# Nanobody variants against a bacterial DUF1272 protein

The target is a bacterial DUF1272 domain-containing protein, and the binder is a nanobody (VHH). All structures and effects on binding are computed rather than measured, so they may be mistaken.

Target sequence: MLELRPSCERCGKPLPPNASDAMICSYECTFCEACALSALCNVCPNCGGNFQHRPIRPRALLAKHPAGTQQREPHVDEPAHAAYLERYRTTPPSER

Starting design: EVQLVESGGGVVQPGGSLRLSCAASGFTFSSNFEYWYRQAAGIERELIASISSHGLTSYVKSVKGRFTISRDNSENTMYLQMNSLRAEDTGLYYCAKYKWEYIDGYYYSGDDYFYWGQGTLVTVSS

Structure prediction before any mutation:
């Protein structure tokens, strides 16, 4: 089940379940849109894949399947991200 | 009961400085992320600064380099040092934290996911 992570893993910005600017990679690493698209250049620092907007879970279902509550300390492995940028920056997401 | 109380707002000339405080109670302050938001008239609240439980800070572009968020876990207090103030910084400033508590068998998800203070007014005018 998709994990609704509560904050951006780069900058700590709150990303509550109804946030329209939450973005995820295919492994569900979670970032705000500014971090994902501008700072990270649409290249996940953990896998190299692209980001998509996180789907909204309807409020009625949050009682049964709540969002995650653990705010992870923001951290980006900058050398790993730089390596993924070198490898994928000029490669369309579908060809990575 | 979670309480967040802002103070330190006031009237200041452009280029001036103010230091805001947010006194927190009713939760384990040292293990929580804390946030500053501001609201100008007719506009929704906007996040301006964040600080993680370990002190990692982040800012929006419009305040970066001018504002500094900090925390004192021994005093359960968060601060916002605002320098080089501009007219567009005028607004009501709120501290905030995520609302994680499970109360009476329900997760509180109401209209927002945050506890808010009542706000402190900052007016930048000549």

Numbering runs sequentially along each chain and follows no antibody scheme.

The starting design sits across two loop stretches of the target, a proline-rich one from P6 to N18 and another from T69 to P74. In CDR1, the binder's F33 and Y35 bridge these stretches. In CDR2, S52, S53 and H54 hydrogen-bond to target E73, L56 rests on target P74, and S50 and S58 meet target C11. CDR3 lays the aromatic rings of Y98, W100, Y113 and F114 against target prolines, while framework L47 covers target K13 and P14.

Each design makes swaps in the parent, the best design so far, and is compared with it.

## Design 1

The swaps are S to N at position 52 and D to T at position 111. Binder S52 hydrogen-bonds to target E73, while D111, in CDR3, has no lasting contact.

This design is predicted to bind far more weakly and is dropped. It finds no reliable placement on the target. The longer asparagine may fit poorly where a small hydroxyl meets the glutamate, though its effect cannot be separated from that of T111.

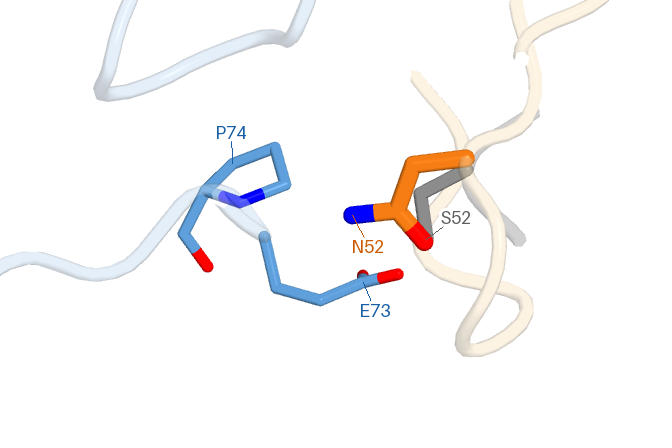
S to N at position 52, overlaid on the parent's pose near target E73 and P74, with the old side chain gray, the new one orange and target residues blue. In every panel, a dashed line is a polar contact in that particular model; some don't hold up in repeat predictions, and the text doesn't count them.

## Design 2

This design changes F to S at position 33 and Y to M at position 98. Binder F33 lies against target G12, Q71, E73 and P74, and binder Y98 against target P6, P16 and Q71.

The pair is predicted to destabilize the complex greatly, so the parent stays. No clear binding mode emerges. Both original rings span the two target loops, and a small serine and a flexible methionine probably cannot replace those broad surfaces.

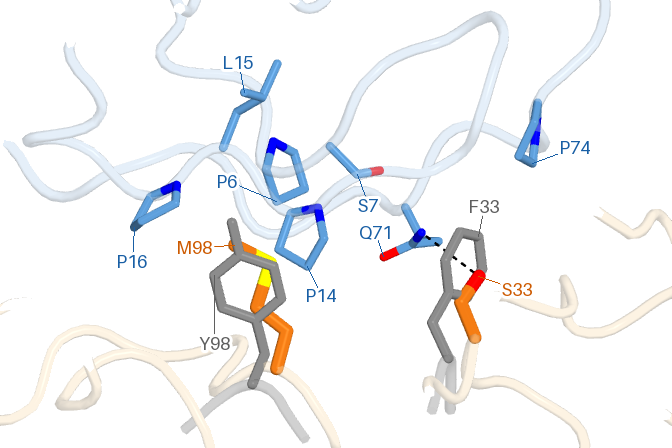
Y to M at position 98 and F to S at position 33, with target P6, P14, P16, Q71 and P74.

## Design 3

Here the swaps are S to Q at position 52 and W to L at position 100. The serine bonds to target E73, and the tryptophan covers target P6, T69 and Q71.

Predicted binding is much weaker, and neither swap is kept. With the pose unresolved, the cause is a guess: glutamine may crowd the glutamate site, and leucine offers much less surface than an indole ring.

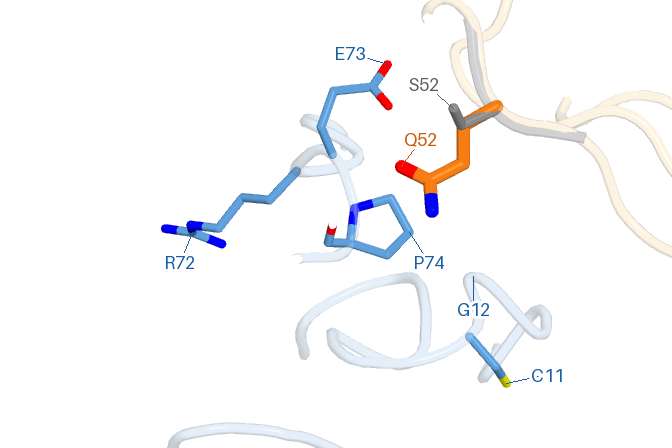
S to Q at position 52, superimposed on the parent's pose beside target C11, G12 and E73.

## Design 4

Both swaps fall in CDR3: D to Y at position 111 and Y to N at position 113. Binder D111 has no regular partner, whereas Y113 lies along target P16, P17 and N18.

The design is predicted to bind far more weakly than the parent, which stands. Its docking is uncertain. Aromatic faces pair well with proline rings, and a tyrosine at 111 probably cannot stand in for the one removed at 113.

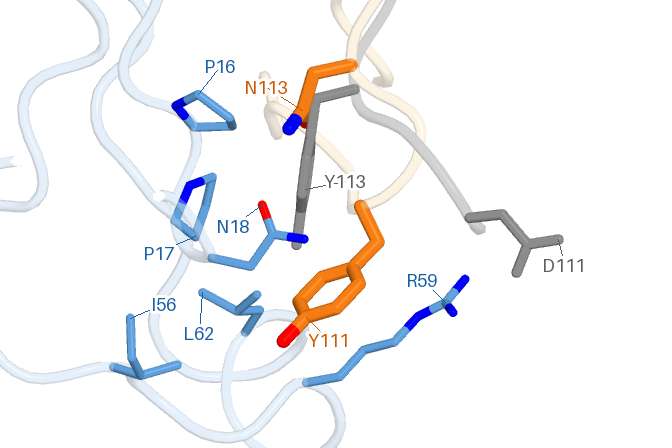
Y to N at position 113 and D to Y at position 111, with target P16, P17, N18 and R59.

## Design 5

This design combines F to Y at position 33 with Y to V at position 98. Both original rings touch target Q71, the first also reaching target P74 and the second target P6 and P16.

A large destabilization of the complex is predicted, and the swaps are discarded. The binder has no well-defined position. Valine likely falls short of the prolines; whether position 33 tolerates an added hydroxyl remains open.

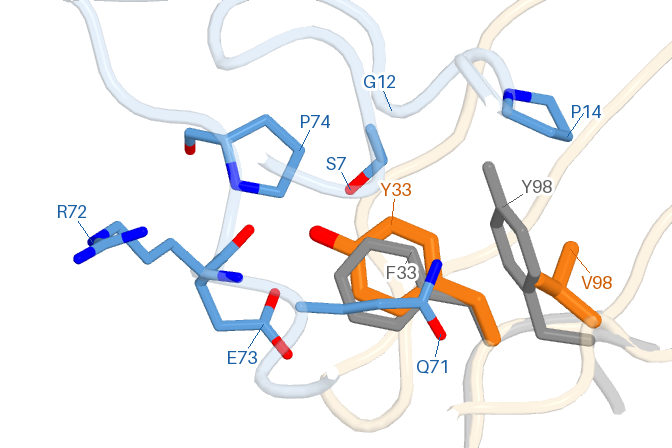
F to Y at position 33 and Y to V at position 98, placed on the parent's pose near target G12, P14, Q71 and P74.

## Design 6

The swaps are Y to N at position 35 and Y to F at position 113. Binder Y35 hydrogen-bonds to the target's G12 backbone and Q71 while leaning on its P14. Binder Y113 covers target P16 through N18.

The variant is predicted to bind much more weakly and is set aside. No dependable pose results. Phenylalanine preserves the ring at 113, so suspicion falls more on N35, which is polar but lacks tyrosine's reach.

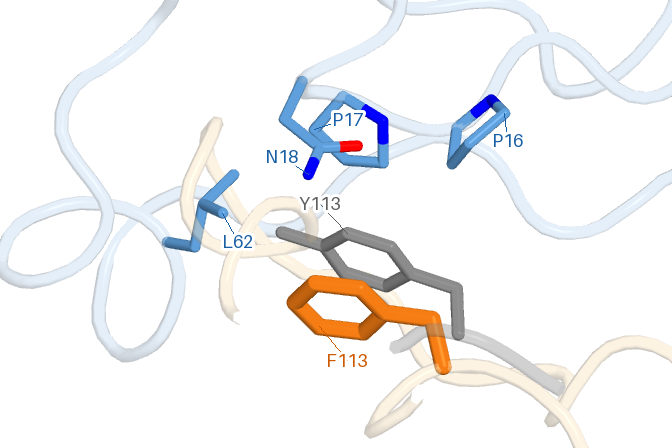
Y to F at position 113, overlaid on the parent's pose by target P16, P17, N18 and L62.

## Design 7

This design changes L to Y at position 56 and Y to L at position 102. Binder L56 touches target P74, while Y102, in CDR3, makes no persistent contact.

It is predicted to bind far more tightly and becomes the parent, carrying both swaps forward. Binder Y56 keeps target P74, adds contact with target C11 and hydrogen-bonds to the backbone of target R10. Binder L102 still has no steady partner. Tying the two target loops together through Y56 is the likely benefit, although that swap is not tested alone.

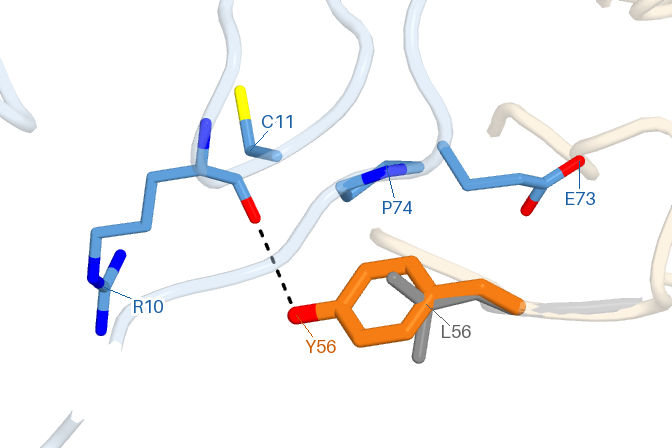
L to Y at position 56, with target R10, C11, E73 and P74.

## Design 8

The swaps are Y to L at position 108 and F to L at position 114, both in CDR3. The tyrosine only grazes target R59, and the phenylalanine rests on target P14.

Together they are predicted to destabilize the complex and are not kept. Each leucine meets the same partner as before, so the contacts do not explain the decline. Smaller side chains may simply cover those partners less well.

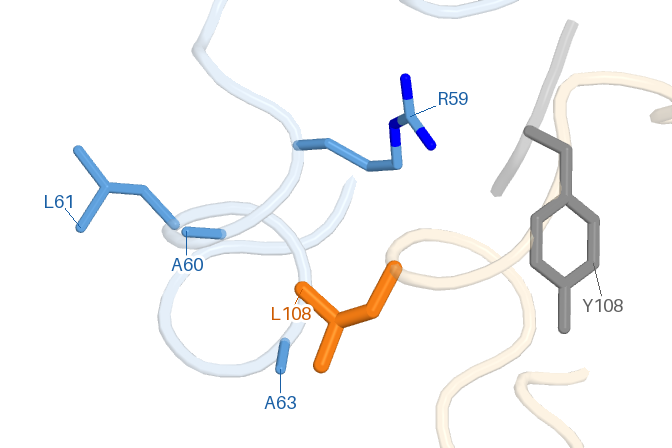
Y to L at position 108, with the parent laid onto the new pose near target R59, A60, L61 and A63.

## Design 9

Here S to R at position 53 accompanies Y to I at position 98. The backbone of binder S53 bonds to target E73. In the current parent, Y98 bonds to the target backbone at P6 and L15 and presses against target P6, P14, P16 and Q71.

Binding is predicted to be far weaker, leaving the parent in place. No trustworthy arrangement appears. Isoleucine has neither the ring nor the hydroxyl of tyrosine, a plausible cause, though the bulky arginine may contribute.

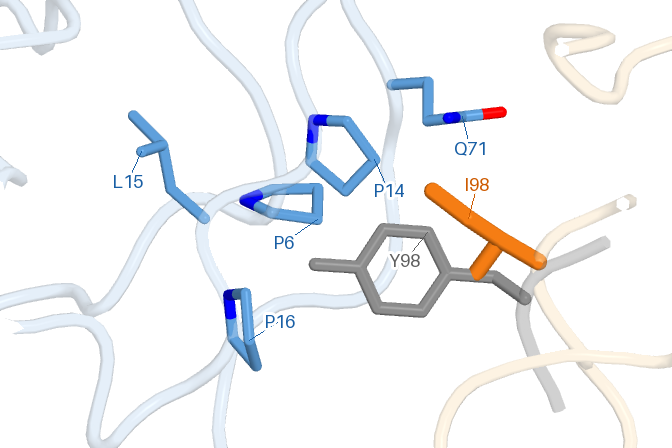
Y to I at position 98, among target P6, P14, L15, P16 and Q71.

## Design 10

This design swaps Y to I at position 35 and H to Y at position 54. Binder Y35 links target G12, P14 and Q71. Binder H54 lies against target E73 and bonds to it through its own backbone.

The pair is predicted to destabilize the complex severely and is dropped. The pose is unsettled. Isoleucine cannot make tyrosine's side-chain hydrogen bonds, and a larger ring at 54 may add a cost of its own.

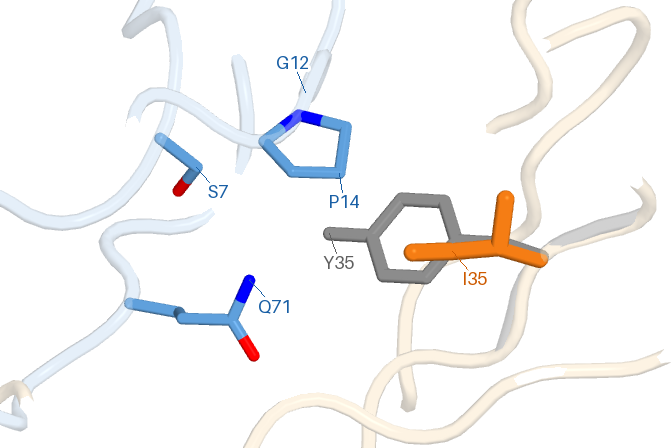
Y to I at position 35, set on the parent's pose beside target S7, G12, P14 and Q71.

## Design 11

The swaps are H to Q at position 54 and S to G at position 109. The histidine contacts target E73, and the serine, in CDR3, brushes target N18.

This design is predicted to bind more weakly, so the parent remains. Binder Q54 retains both the backbone bond and the packing with target E73, while binder G109 loses the light touch. These small differences explain little; added flexibility in CDR3 is one possibility.

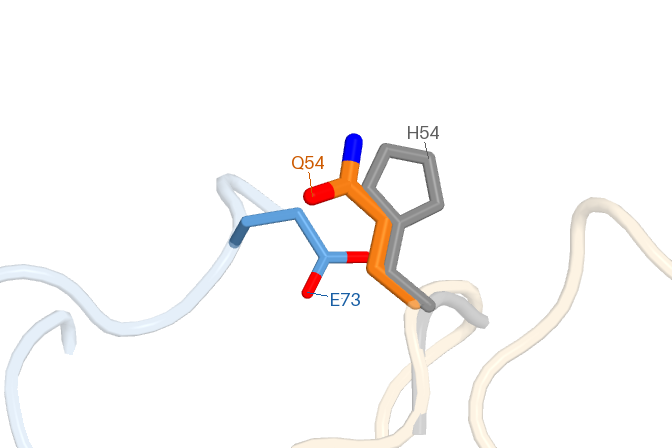
H to Q at position 54, next to target E73.

## Design 12

This design pairs Y to F at position 35 with Y to H at position 107. Binder Y35 bonds to target G12 and Q71 and rests on target P14. Binder Y107, in CDR3, just reaches target R59.

Much weaker binding is predicted, and neither swap carries forward. The binder cannot be placed with confidence. Phenylalanine lacks only the hydroxyl, which suggests that the hydrogen bonds at 35 matter, though H107 could share the blame.

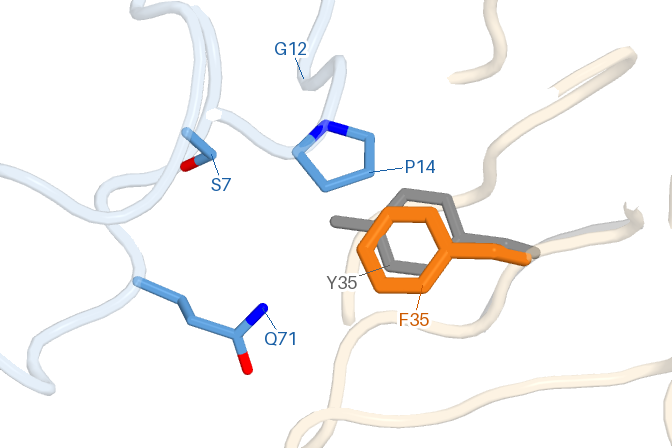
Y to F at position 35, with target S7, G12, P14 and Q71.

## Design 13

The swaps are H to G at position 54 and G to Y at position 110. Binder H54 offers target E73 packing and a backbone bond, while binder G110, in CDR3, skims target N18.

They are predicted to stabilize the complex, and both pass into the new parent. Binder G54 keeps the backbone bond, although neither it nor F33 now packs against target E73. Binder Y110 settles on target P16, and the backbone of binder Y107 gains a bond to target R59. Another ring against proline may be the advantage, or glycine may ease the CDR2 turn.

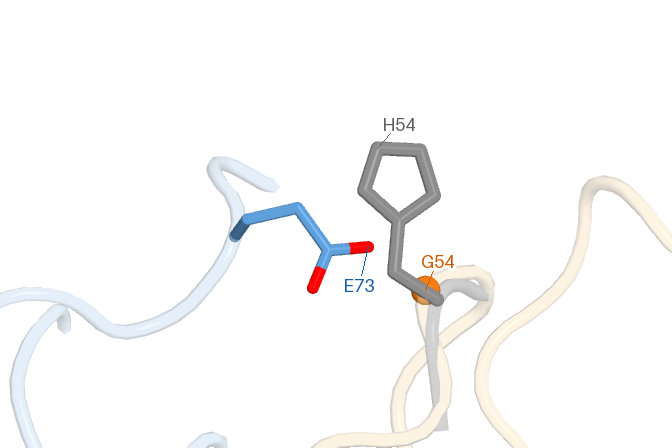
H to G at position 54, beside target E73.

## Design 14

This design changes F to G at position 33 and F to L at position 114. The first ring now touches target Q71 and P74, and the second touches target P14.

It is predicted to bind far more weakly and is discarded. No convincing pose remains. Because design 8 holds its pose with L114, the gap left by glycine at 33 seems the likelier cause.

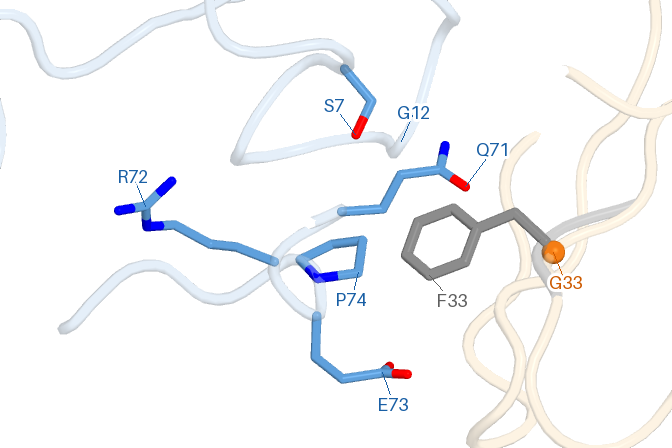
F to G at position 33, overlaid on the parent's pose near target G12, Q71, E73 and P74.

## Design 15

The swaps, both in CDR3, are Y to W at position 106 and Y to I at position 113. Binder Y106 has marginal contact with target R59, and binder Y113 spans target P16, P17 and N18.

The complex is predicted to be strongly destabilized, so the parent holds. Binder W106 remains marginal, I113 reaches only target P16, and binder Y98 loses its contact with that proline. The ring at 113 may both cover this loop and support nearby packing.

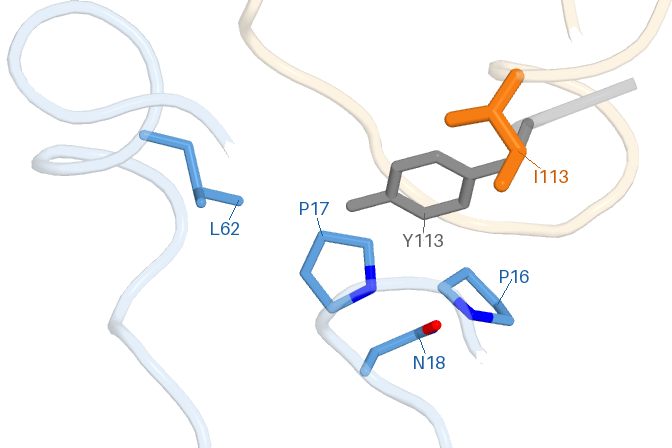
Y to I at position 113, with target P16, P17, N18 and L62.

## Design 16

Here Y to V at position 35 joins W to S at position 100. The tyrosine engages target G12, P14 and Q71, and the tryptophan target P6, T69 and Q71.

The design is predicted to bind much more weakly and is not kept. The binder adopts a different pose, with V35 faintly touching target S38 and binder S100 lacking a stable partner. Losing both large rings probably leaves too little to hold the original orientation.

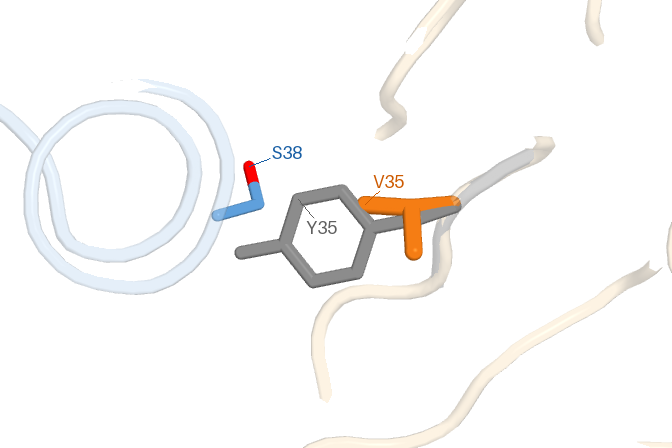
Y to V at position 35, with the parent laid onto the new pose near target S38.

## Design 17

This design swaps F to S at position 33 and Y to V at position 98. Binder F33 meets target Q71 and P74. Binder Y98 nestles among target P6, P14, P16 and Q71 and bonds to the target backbone.

The swaps are predicted to destabilize the complex greatly, and the parent is unchanged. As in design 2, the binding geometry is undetermined, again suggesting that smaller side chains cannot fill the space between the target loops.

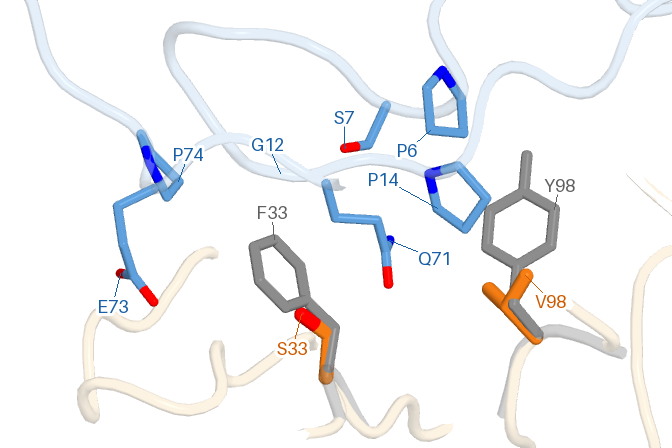
Y to V at position 98 and F to S at position 33, superimposed on the parent's pose near target P6, P14, Q71 and P74.

## Design 18

The swaps are G to Y at position 54 and Y to N at position 108. The glycine's backbone bonds to target E73, and the tyrosine now lies against target R59.

Predicted binding is far weaker, and the parent stays. Binder Y54 keeps the bond and, along with F33, packs against target E73, while binder N108 hydrogen-bonds to target R59. However, binder Y98 loses its bonds to the target's P6 and L15 backbone and its contact with target Q71. The local gains may shift the binder at the expense of more valuable central contacts.

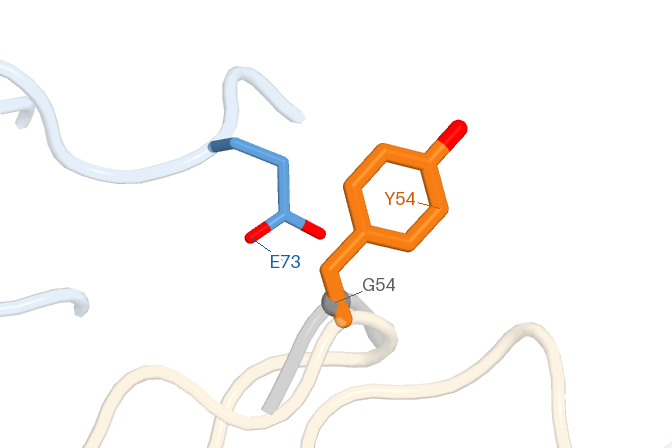
G to Y at position 54, next to target E73.

## The best design

Design 13 ranks highest and is predicted to bind far more tightly than the start, with a confidently modelled interface. It carries H to G at position 54, L to Y at position 56, Y to L at position 102 and G to Y at position 110.

Final sequence: EVQLVESGGGVVQPGGSLRLSCAASGFTFSSNFEYWYRQAAGIERELIASISSGGYTSYVKSVKGRFTISRDNSENTMYLQMNSLRAEDTGLYYCAKYKWELIDGYYYSYDDYFYWGQGTLVTVSS

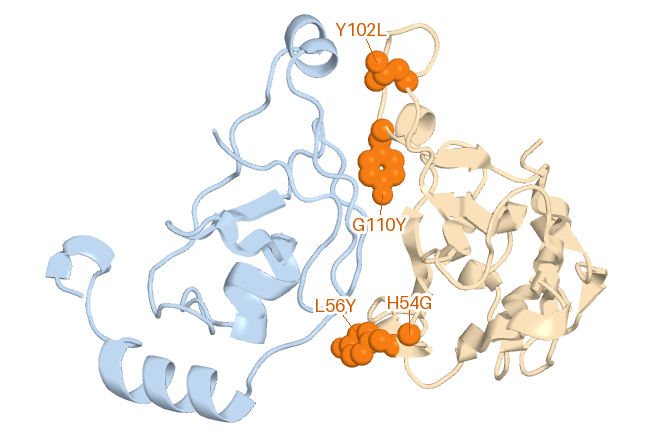
The whole final complex, with the target pale blue, the binder pale orange and side chains that differ from the start as orange spheres.

## What this target wants

Since the swaps come in pairs, each position's role is an inference. The predictions favor aromatic rings against the target's proline-bearing loops, with binder F33, Y35, Y98, W100 and Y113 carrying the interface and Y108 and F114 in support. Tyrosine appears especially suited to binder positions 35, 56 and 98, where it both covers a proline and hydrogen-bonds to the target backbone.

Around target E73, the predictions favor a compact CDR2, with serines at 52 and 53. Glycine at 54 is favored together with a tyrosine at 110 that covers target P16.

They disfavor replacing the central rings with small or aliphatic side chains, removing the hydroxyl at 35, and adding bulk at binder positions 52 to 54. Extra contacts at the edge are not expected to help if they cost binder Y98 its hold on the target backbone.